Q: The target is an arrestin-like N-terminal domain-containing protein from the Terrabacteria group, possibly just one domain of it: MARADIRITLRDQPEGEDLLAFHPGEVVQGYVEILPHEDLQCRHVFARLRWQTEGRGDRDEGVGIEQDLFQGKLQSGLSRMFSFHLVVPDQPWSYAGHYVSIVWALEAMIDLPWSRDLRERMPVVIAPAWR

The starting binder is a nanobody, numbered sequentially along its chain: QVQLVESGGGSVQAGGSLRLSCAASGRTSIIEVMAWFRQAPGKERENVAVINLKTGRTYYAESVKGRFTISRDNAKNTVYLQMNSLKPEDTAVYYCAANVFQPGDLSKPETYNYWGQGTQVTVSS

Predicted structure:
């Protein structure tokens, strides 16, 4: 059983939408909903846009932007809801290459002391601002 | 602008039930989340229940979970709070609140843009 159920909902798009594409400077808005199955003493609860490389060679990753939603105790059995607002960063852009790709995700993350963080991710595409 | 008007408050004996209504008017299409808060004398305003109008999902404070139900009638731009198994500690002024999208913790009063005037609920032993 997971230690918490985490759900991400975008403000203006249906859940499970195939194409979640954004441009630099655009604002990604939505909700993070958490149902803890045990008491969680959170250092942070983040909503963030993060990227990573995929493919051959060394892996690289980074956080393009994040919002600290909450610090403190999340009580077992009590759902919590947070709204977030993330300005899409200028770079890196999503990239599908022959050897290396750059992939982005919208992530909700519960940062816990002395244990693994809890995470939920939604893949997204960040493309050049013009179109 | 959004206007919120609560109704349905009153006095009831412990174990009884009340149903509160919150009618929204004005630019209601911009409302994303609605909530009920309550404030007892000498205490801080606390969240009771939240409904996300986009998803239909609901959330409750521990002290009321299983006894209170928040619901909506989109055709009337109205949300309700059904309060069952009332206890003297539920005595408070109940406020309706609306979030038109302000980032933050939706259990906190600071995150809400519009407020009603409040309606008194009194639960006697």
């Amino acid at each position: 059983m997971a230690r918490a159920d985490i759900r991400i909902t975008l403000r203006d798009q249906p859940e499970g939408e195939d194409l979640l594409a954004f441009h630099p400077g655009e604002v990604v808005q939505g909700y993070v909903e958490i149902l803890p199955h045990e008491d969680l003493q959170c250092r942070h609860v983040f909503a963030r846009l993060r990227w990573q490389t995929e493919g051959r060679g060394d892996r690289d990753e980074g956080v393009g932007i994040e919002q600290d939603l909450f610090q403190g105790k999340l009580q077992s059995g009590l759902s919590r809801m947070f709204s977030f607002h993330l300005v899409v960063p200028d770079q890196p852009w999503s990239y599908a290459g022959h050897y290396v790709s750059i992939v982005w995700a919208l992530e909700a993350m519960i940062d816990l002391p002395w244990s693994r963080d809890l995470r939920e991710r939604m893949p997204v595409v960040i493309a050049p601002a013009w179109r | 602008q959004v206007q919120l008007v609560e109704s349905g408050g009153g006095s009831v004996q412990a174990g009884g039930s009340l149903r509160l209504s919150c009618a929204a008017s004005g630019r209601t299409s911009i409302i994303e989340v609605m909530a009920w808060f309550r404030q007892a004398p000498g205490k801080e305003r606390e969240n009771v229940a939240v409904i996300n109008l986009k998803t239909g999902r609901t959330y409750y404070a521990e002290s009321v979970k299983g006894r209170f139900t928040i619901s909506r009638d989109n055709a009337k731009n109205t949300v309700y709070l059904q309060m069952n198994s009332l206890k003297p500690e539920d005595t408070a002024v109940y406020y309706c609140a609306a979030n038109v999208f302000q980032p933050g913790d939706l259990s906190k009063p600071e995150t809400y843009n519009y407020w009603g005037q409040g309606t008194q609920v009194t639960v006697s032993s």

A: All the structures here, and every gain, loss or lack of change in binding, are computed rather than measured.

Q: How would threonine in place of the binder's Glu110 change the interaction with the target?

A: It likely wouldn't change it. Neither side chain makes lasting contact with the target from this CDR3 position, which probably explains the tolerance. The starting design remains the running best.

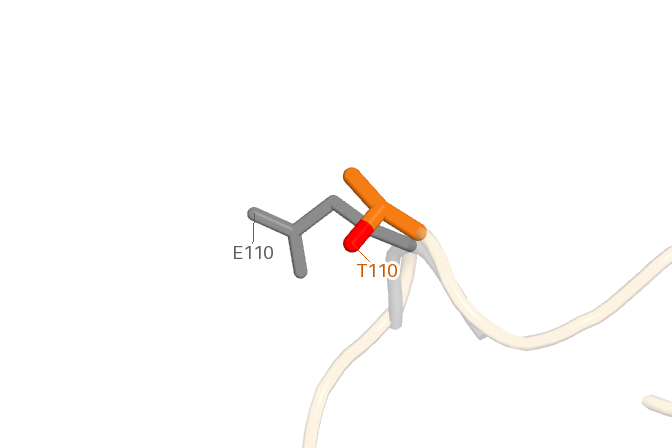
Threonine in place of Glu110, with no target residue near enough to draw; close-ups show old side chains gray, new ones orange and target residues blue. Only one of the repeated predictions is pictured each time, with dashes for its possible hydrogen bonds; the text follows the consensus of the predictions, so the two can differ.

Q: Do serine in place of Thr55, valine in place of Phe101 and arginine in place of Leu106 render the binder less effective?

A: Yes, far less effective by prediction, with no reliable binding pose. The binder's Thr55 only grazes the target, but its Phe101 rests against the target's Arg11, Gln29, Gly30, Tyr31, Ser83 and Phe84, and its Leu106 against the target's Tyr31 and Met81. Shrinking the ring or charging the leucine's site could each be costly.

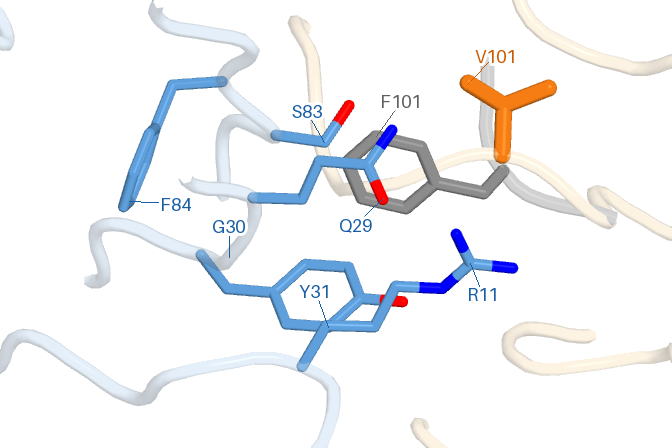
Valine in place of Phe101, overlaid on the earlier pose near target Arg11, Tyr31 and Phe84.

Q: Do leucine in place of Glu32, lysine in place of Arg57 and threonine in place of Phe101 impair binding?

A: Yes, predicted binding is severely impaired. Leucine gives up the salt bridge to the target's Arg11 and the hydrogen bond to its Tyr31, while threonine merely brushes its Gln29 and His85. Lysine keeps the salt bridge to the target's Glu33, so the other substitutions are the likelier culprits.

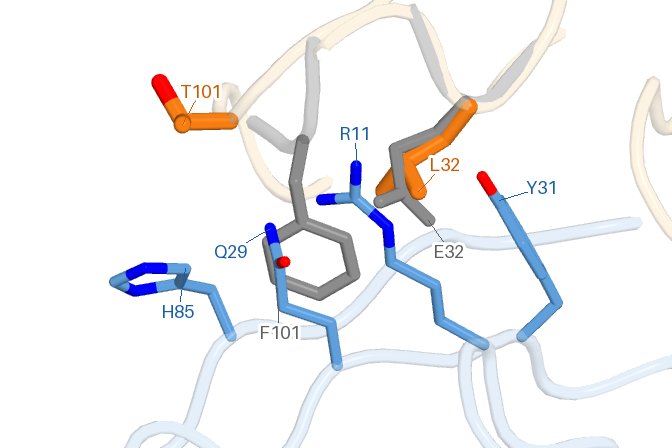
Threonine in place of Phe101 and leucine in place of Glu32, with the old binder overlaid on the new pose, near target Arg11, Gln29, Tyr31 and His85.

Q: How would aspartate in place of Glu32 change the interaction?

A: It would probably leave it about the same. The shorter acid in CDR1 still forms the salt bridge to the target's Arg11 and the hydrogen bond to its Tyr31, so either length seems to serve. The running best is unchanged.

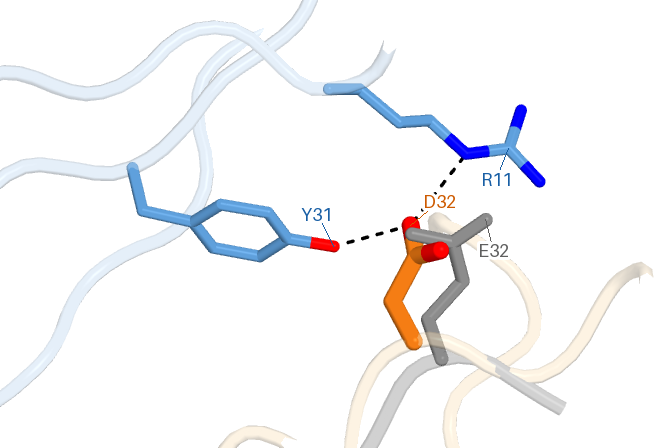
Aspartate in place of Glu32, beside target Arg11 and Tyr31.

Q: Does serine in place of each of Tyr59, Pro103 and Gly104 make the binder less effective?

A: Yes, it is predicted to be much less effective, and no dependable pose emerges. In the running best, Tyr59 contacts the target's Glu33, Ser79 and Met81, Pro103 leans on the target's His85, and Gly104 pairs backbone to backbone with the target's Ser83. This variant cannot apportion the damage among them.

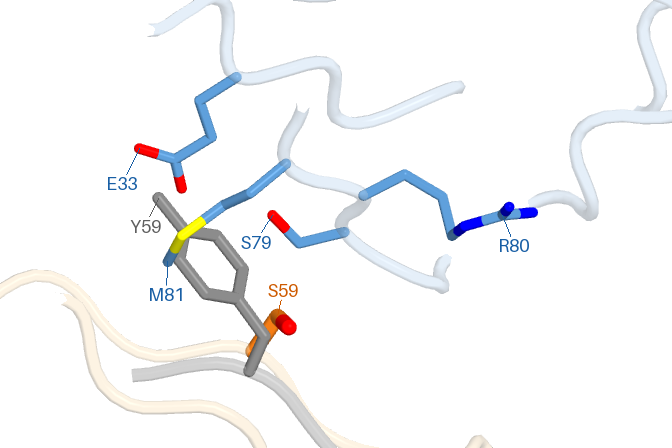
Serine in place of Tyr59, near target Glu33, Ser79, Arg80 and Met81.

Q: Does serine in place of Gly104 alone impair binding?

A: Yes, binding is expected to suffer badly, again without a credible pose. Glycine holds the CDR3 backbone against the target's strand at Ser83. Even a small side chain may crowd that pairing or disfavor the backbone shape it requires.

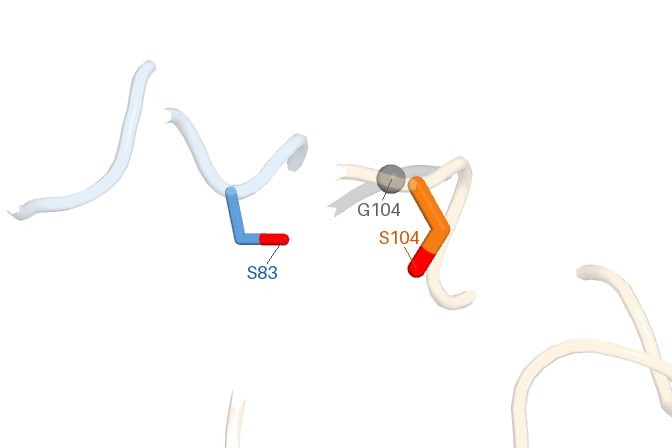
Serine in place of Gly104, beside target Ser83.

Q: How would lysine in place of Val33, valine in place of Thr55 and arginine in place of Gly104 change the interaction?

A: They would weaken it greatly in the prediction, leaving no trustworthy pose. If serine doesn't fit at binder position 104, arginine is unlikely to. Lysine also brings a charge where valine touches the target's Tyr31 and Met81, though its own cost is unknown.

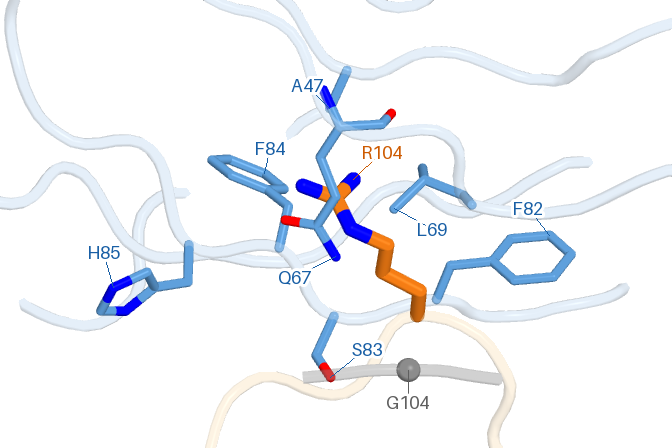
Arginine in place of Gly104, overlaid on the earlier pose near target Gln67, Phe82, Ser83 and His85.

Q: Do serine in place of Arg57, arginine in place of Tyr59 and tryptophan in place of Phe101 render the binder less effective?

A: Yes, the computed loss is large, and the pose becomes uncertain. Serine cannot keep the salt bridge to the target's Glu33, arginine puts a charge by its Met81, and tryptophan may be too bulky for the phenylalanine's site. None is tested separately here.

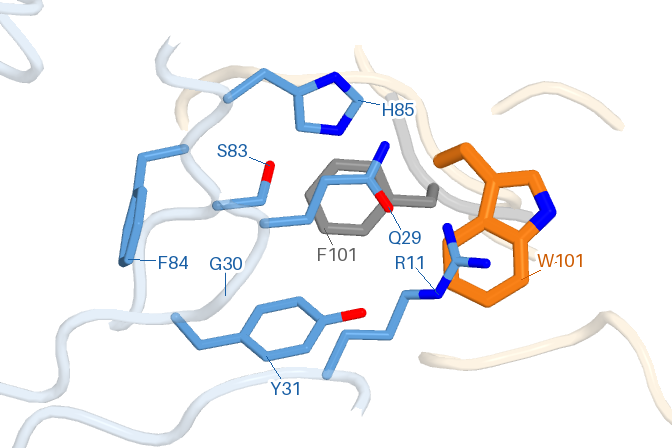
Tryptophan in place of Phe101, near target Arg11, Tyr31, Phe84 and His85.

Q: Do phenylalanine in place of Tyr59, tyrosine in place of Pro103 and serine in place of Gly104 impair binding?

A: Yes, modelled binding falls sharply, with no convincing pose. Serine at binder position 104 does that by itself, presumably by upsetting the pairing with the target's Ser83, so little can be learned about the new rings.

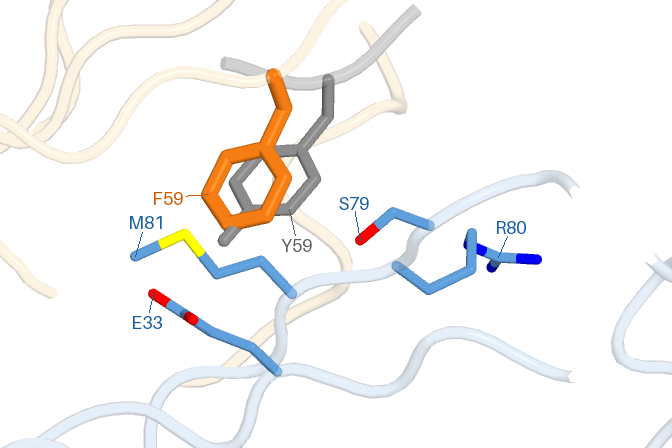
Phenylalanine in place of Tyr59, near target Glu33, Ser79, Arg80 and Met81.

Q: How would alanine in place of Phe101 change the interaction?

A: It is predicted to weaken it. The ring's broad packing disappears, leaving a backbone hydrogen bond to the target's His85. The binder's Gln102 and Gly104 each lose a hydrogen bond to the target's Ser83 too, suggesting that the ring helps seat the loop.

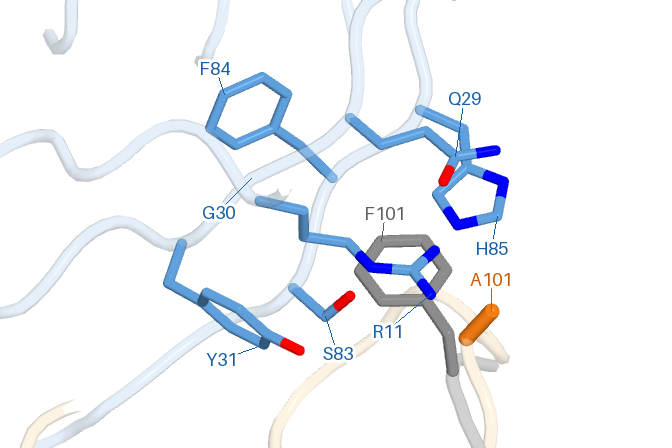
Alanine in place of Phe101, near target Arg11, Tyr31, Ser83 and His85.

Q: Do aspartate in place of Glu32, arginine in place of Lys54 and phenylalanine in place of Asn99 make the binder less effective?

A: No, more effective by prediction, and this variant becomes the running best. Aspartate preserves the bonds to the target's Arg11 and Tyr31. Phenylalanine packs against that tyrosine, where asparagine had no stable contact, while arginine comes near the like charge of the target's Arg11. The added aromatic packing is a plausible cause, but it isn't isolated.

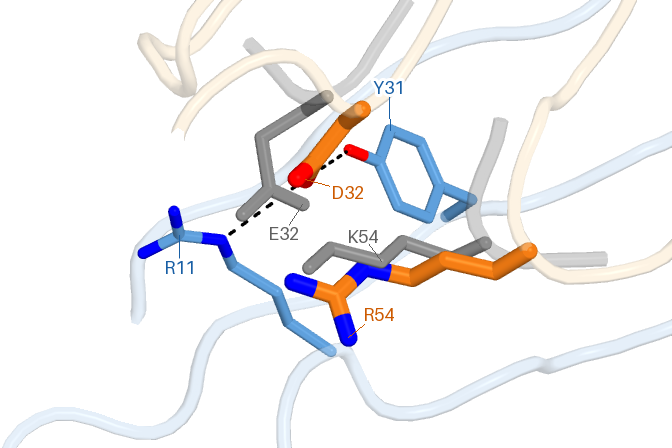
Aspartate in place of Glu32 and arginine in place of Lys54, near target Arg11 and Tyr31.

Q: Does leucine in place of Tyr59 impair binding?

A: No, it improves predicted binding and joins the running best. Leucine drops the hydrogen bond to the target's Glu33 but stays against its Ser79 and Met81. Nearby in CDR2, Asn52 gains contact with the target's Tyr31, and Thr55 with the target's Thr9. A compact nonpolar side chain may let the loop settle closer.

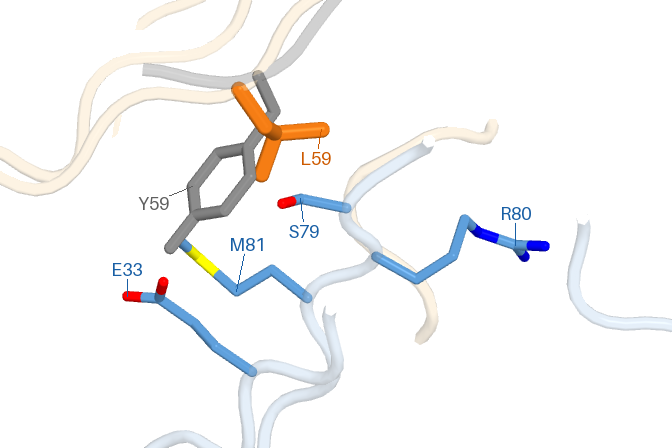
Leucine in place of Tyr59, near target Glu33, Ser79, Arg80 and Met81.

Q: How would threonine in place of Val33, phenylalanine in place of Leu59 and leucine in place of Phe99 change the interaction?

A: They likely wouldn't change it. Binder positions 33 and 99 lose touch with the target's Tyr31, while the ring at 59 adds contact with the target's Glu33 and Arg80. Gains and losses may cancel, and the running best stands.

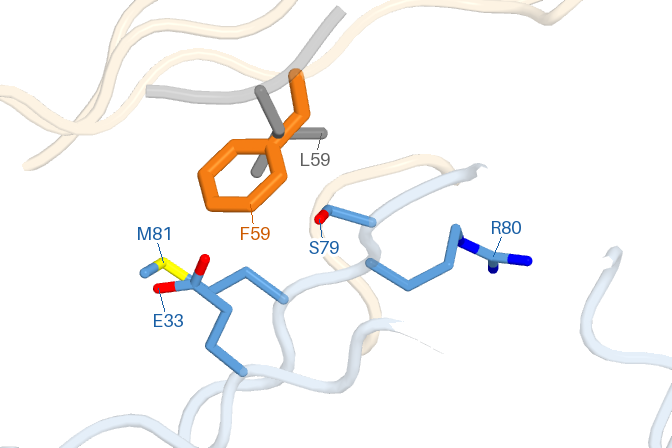
Phenylalanine in place of Leu59, near target Glu33, Ser79, Arg80 and Met81.

Q: Do valine in place of Phe101, leucine in place of Gly104 and leucine in place of Asp105 render the binder less effective?

A: Yes, far less effective in the model, which finds no reliable pose. Besides altering two sensitive CDR3 positions, this variant removes the acid that forms a salt bridge with the target's Arg80. What that removal costs alone is unknown.

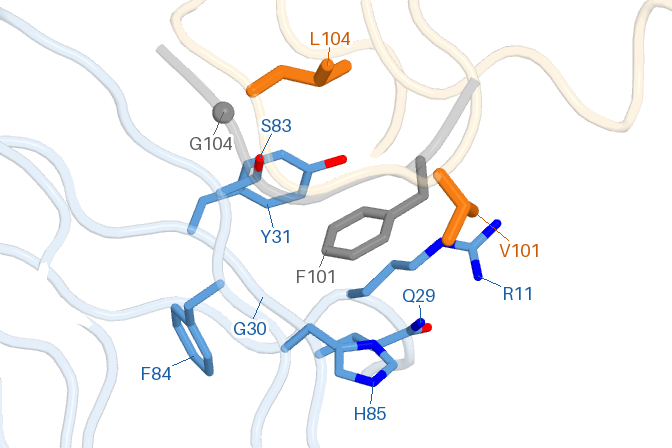
Valine in place of Phe101 and leucine in place of Gly104, overlaid on the earlier pose near target Tyr31, Ser83 and Phe84.

Q: Does alanine in place of Arg57 impair binding?

A: No; predicted binding is left about intact. The salt bridge to the target's Glu33 goes, as does one between the binder's Arg54 and the target's Asp12. However, Arg57 also sits near the target's positive Arg7, so relief from repulsion may offset the losses. The running best keeps its arginine.

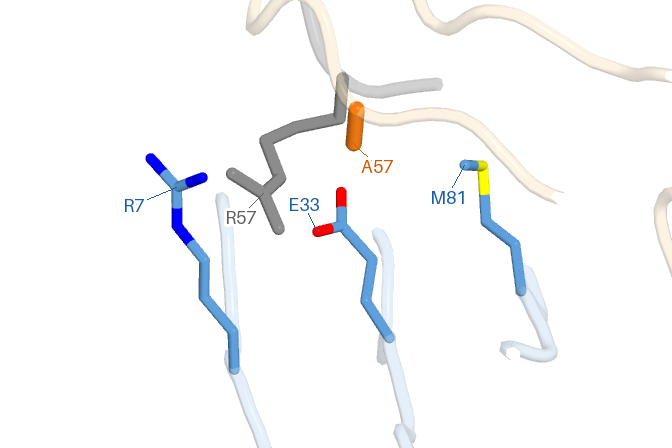
Alanine in place of Arg57, near target Arg7, Glu33 and Met81.

Q: How would tryptophan in place of Asp32 change the interaction?

A: It would weaken it greatly, according to the prediction. Tryptophan lies against the target's Leu10, Arg11, Gly30 and Tyr31, but forfeits the salt bridge and hydrogen bond. The binder's Val33 and Phe99 also lose contact with the target's Tyr31. Bulk appears to be a poor replacement for the acid.

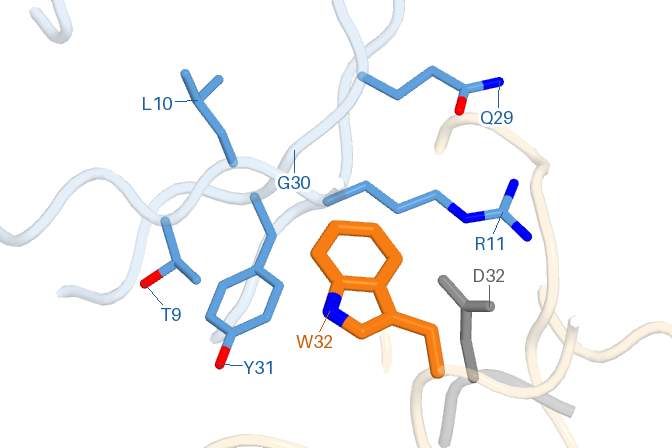
Tryptophan in place of Asp32, near target Leu10, Arg11, Gly30 and Tyr31.

Q: Do alanine in place of Val33 and isoleucine in place of Leu59 make the binder less effective?

A: No, it is predicted to be more effective, and both substitutions enter the running best. Isoleucine adds the target's Arg80 to the contacts with its Ser79 and Met81. Alanine no longer reaches the target's Tyr31, but the binder's Leu106 regains contact there. The fit may be snugger, though neither substitution can be credited separately.

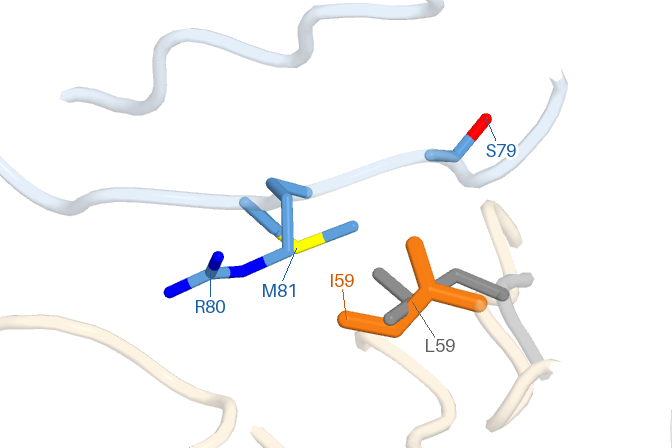
Isoleucine in place of Leu59, beside target Ser79, Arg80 and Met81.

Q: Which design is best overall?

A: That variant, which carries Asp32, Ala33, Arg54, Ile59 and Phe99. Its modelled interface is confident, and it is predicted to bind far better than the starting design.

Its sequence is: QVQLVESGGGSVQAGGSLRLSCAASGRTSIIDAMAWFRQAPGKERENVAVINLRTGRTIYAESVKGRFTISRDNAKNTVYLQMNSLKPEDTAVYYCAAFVFQPGDLSKPETYNYWGQGTQVTVSS

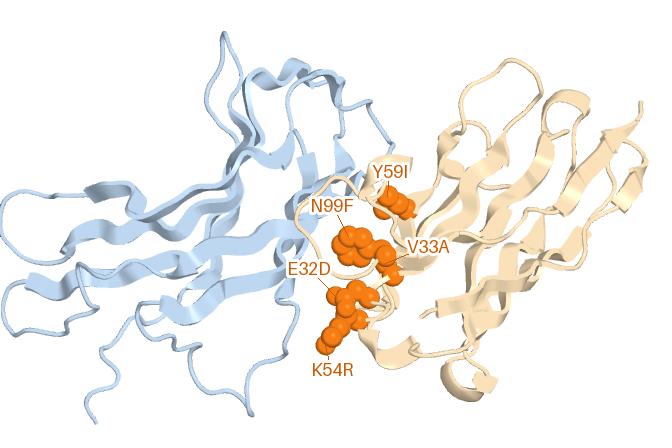
The whole final complex, with the target pale blue, the binder pale orange and side chains that differ from the start as orange spheres.

Q: What does this target want from a binder?

A: The predictions favor a CDR3 lying along the target's strand from Arg80 to His85, with glycine at binder position 104 for backbone pairing and phenylalanine at 101 for broad packing. The binder's Asp105 and Leu106 supply a salt bridge and nonpolar contact there, though neither is tested alone.

They also favor an acid at binder position 32, facing the target's Arg11 and Tyr31, and a branched nonpolar residue at 59 against the target's Met81. Phenylalanine at binder position 99 may help, while 57 and 110 each tolerate a smaller, uncharged residue. The substitutions to avoid, on these predictions, are any side chain at 104, a small residue at 101 and a bulky nonpolar replacement for the acid at 32.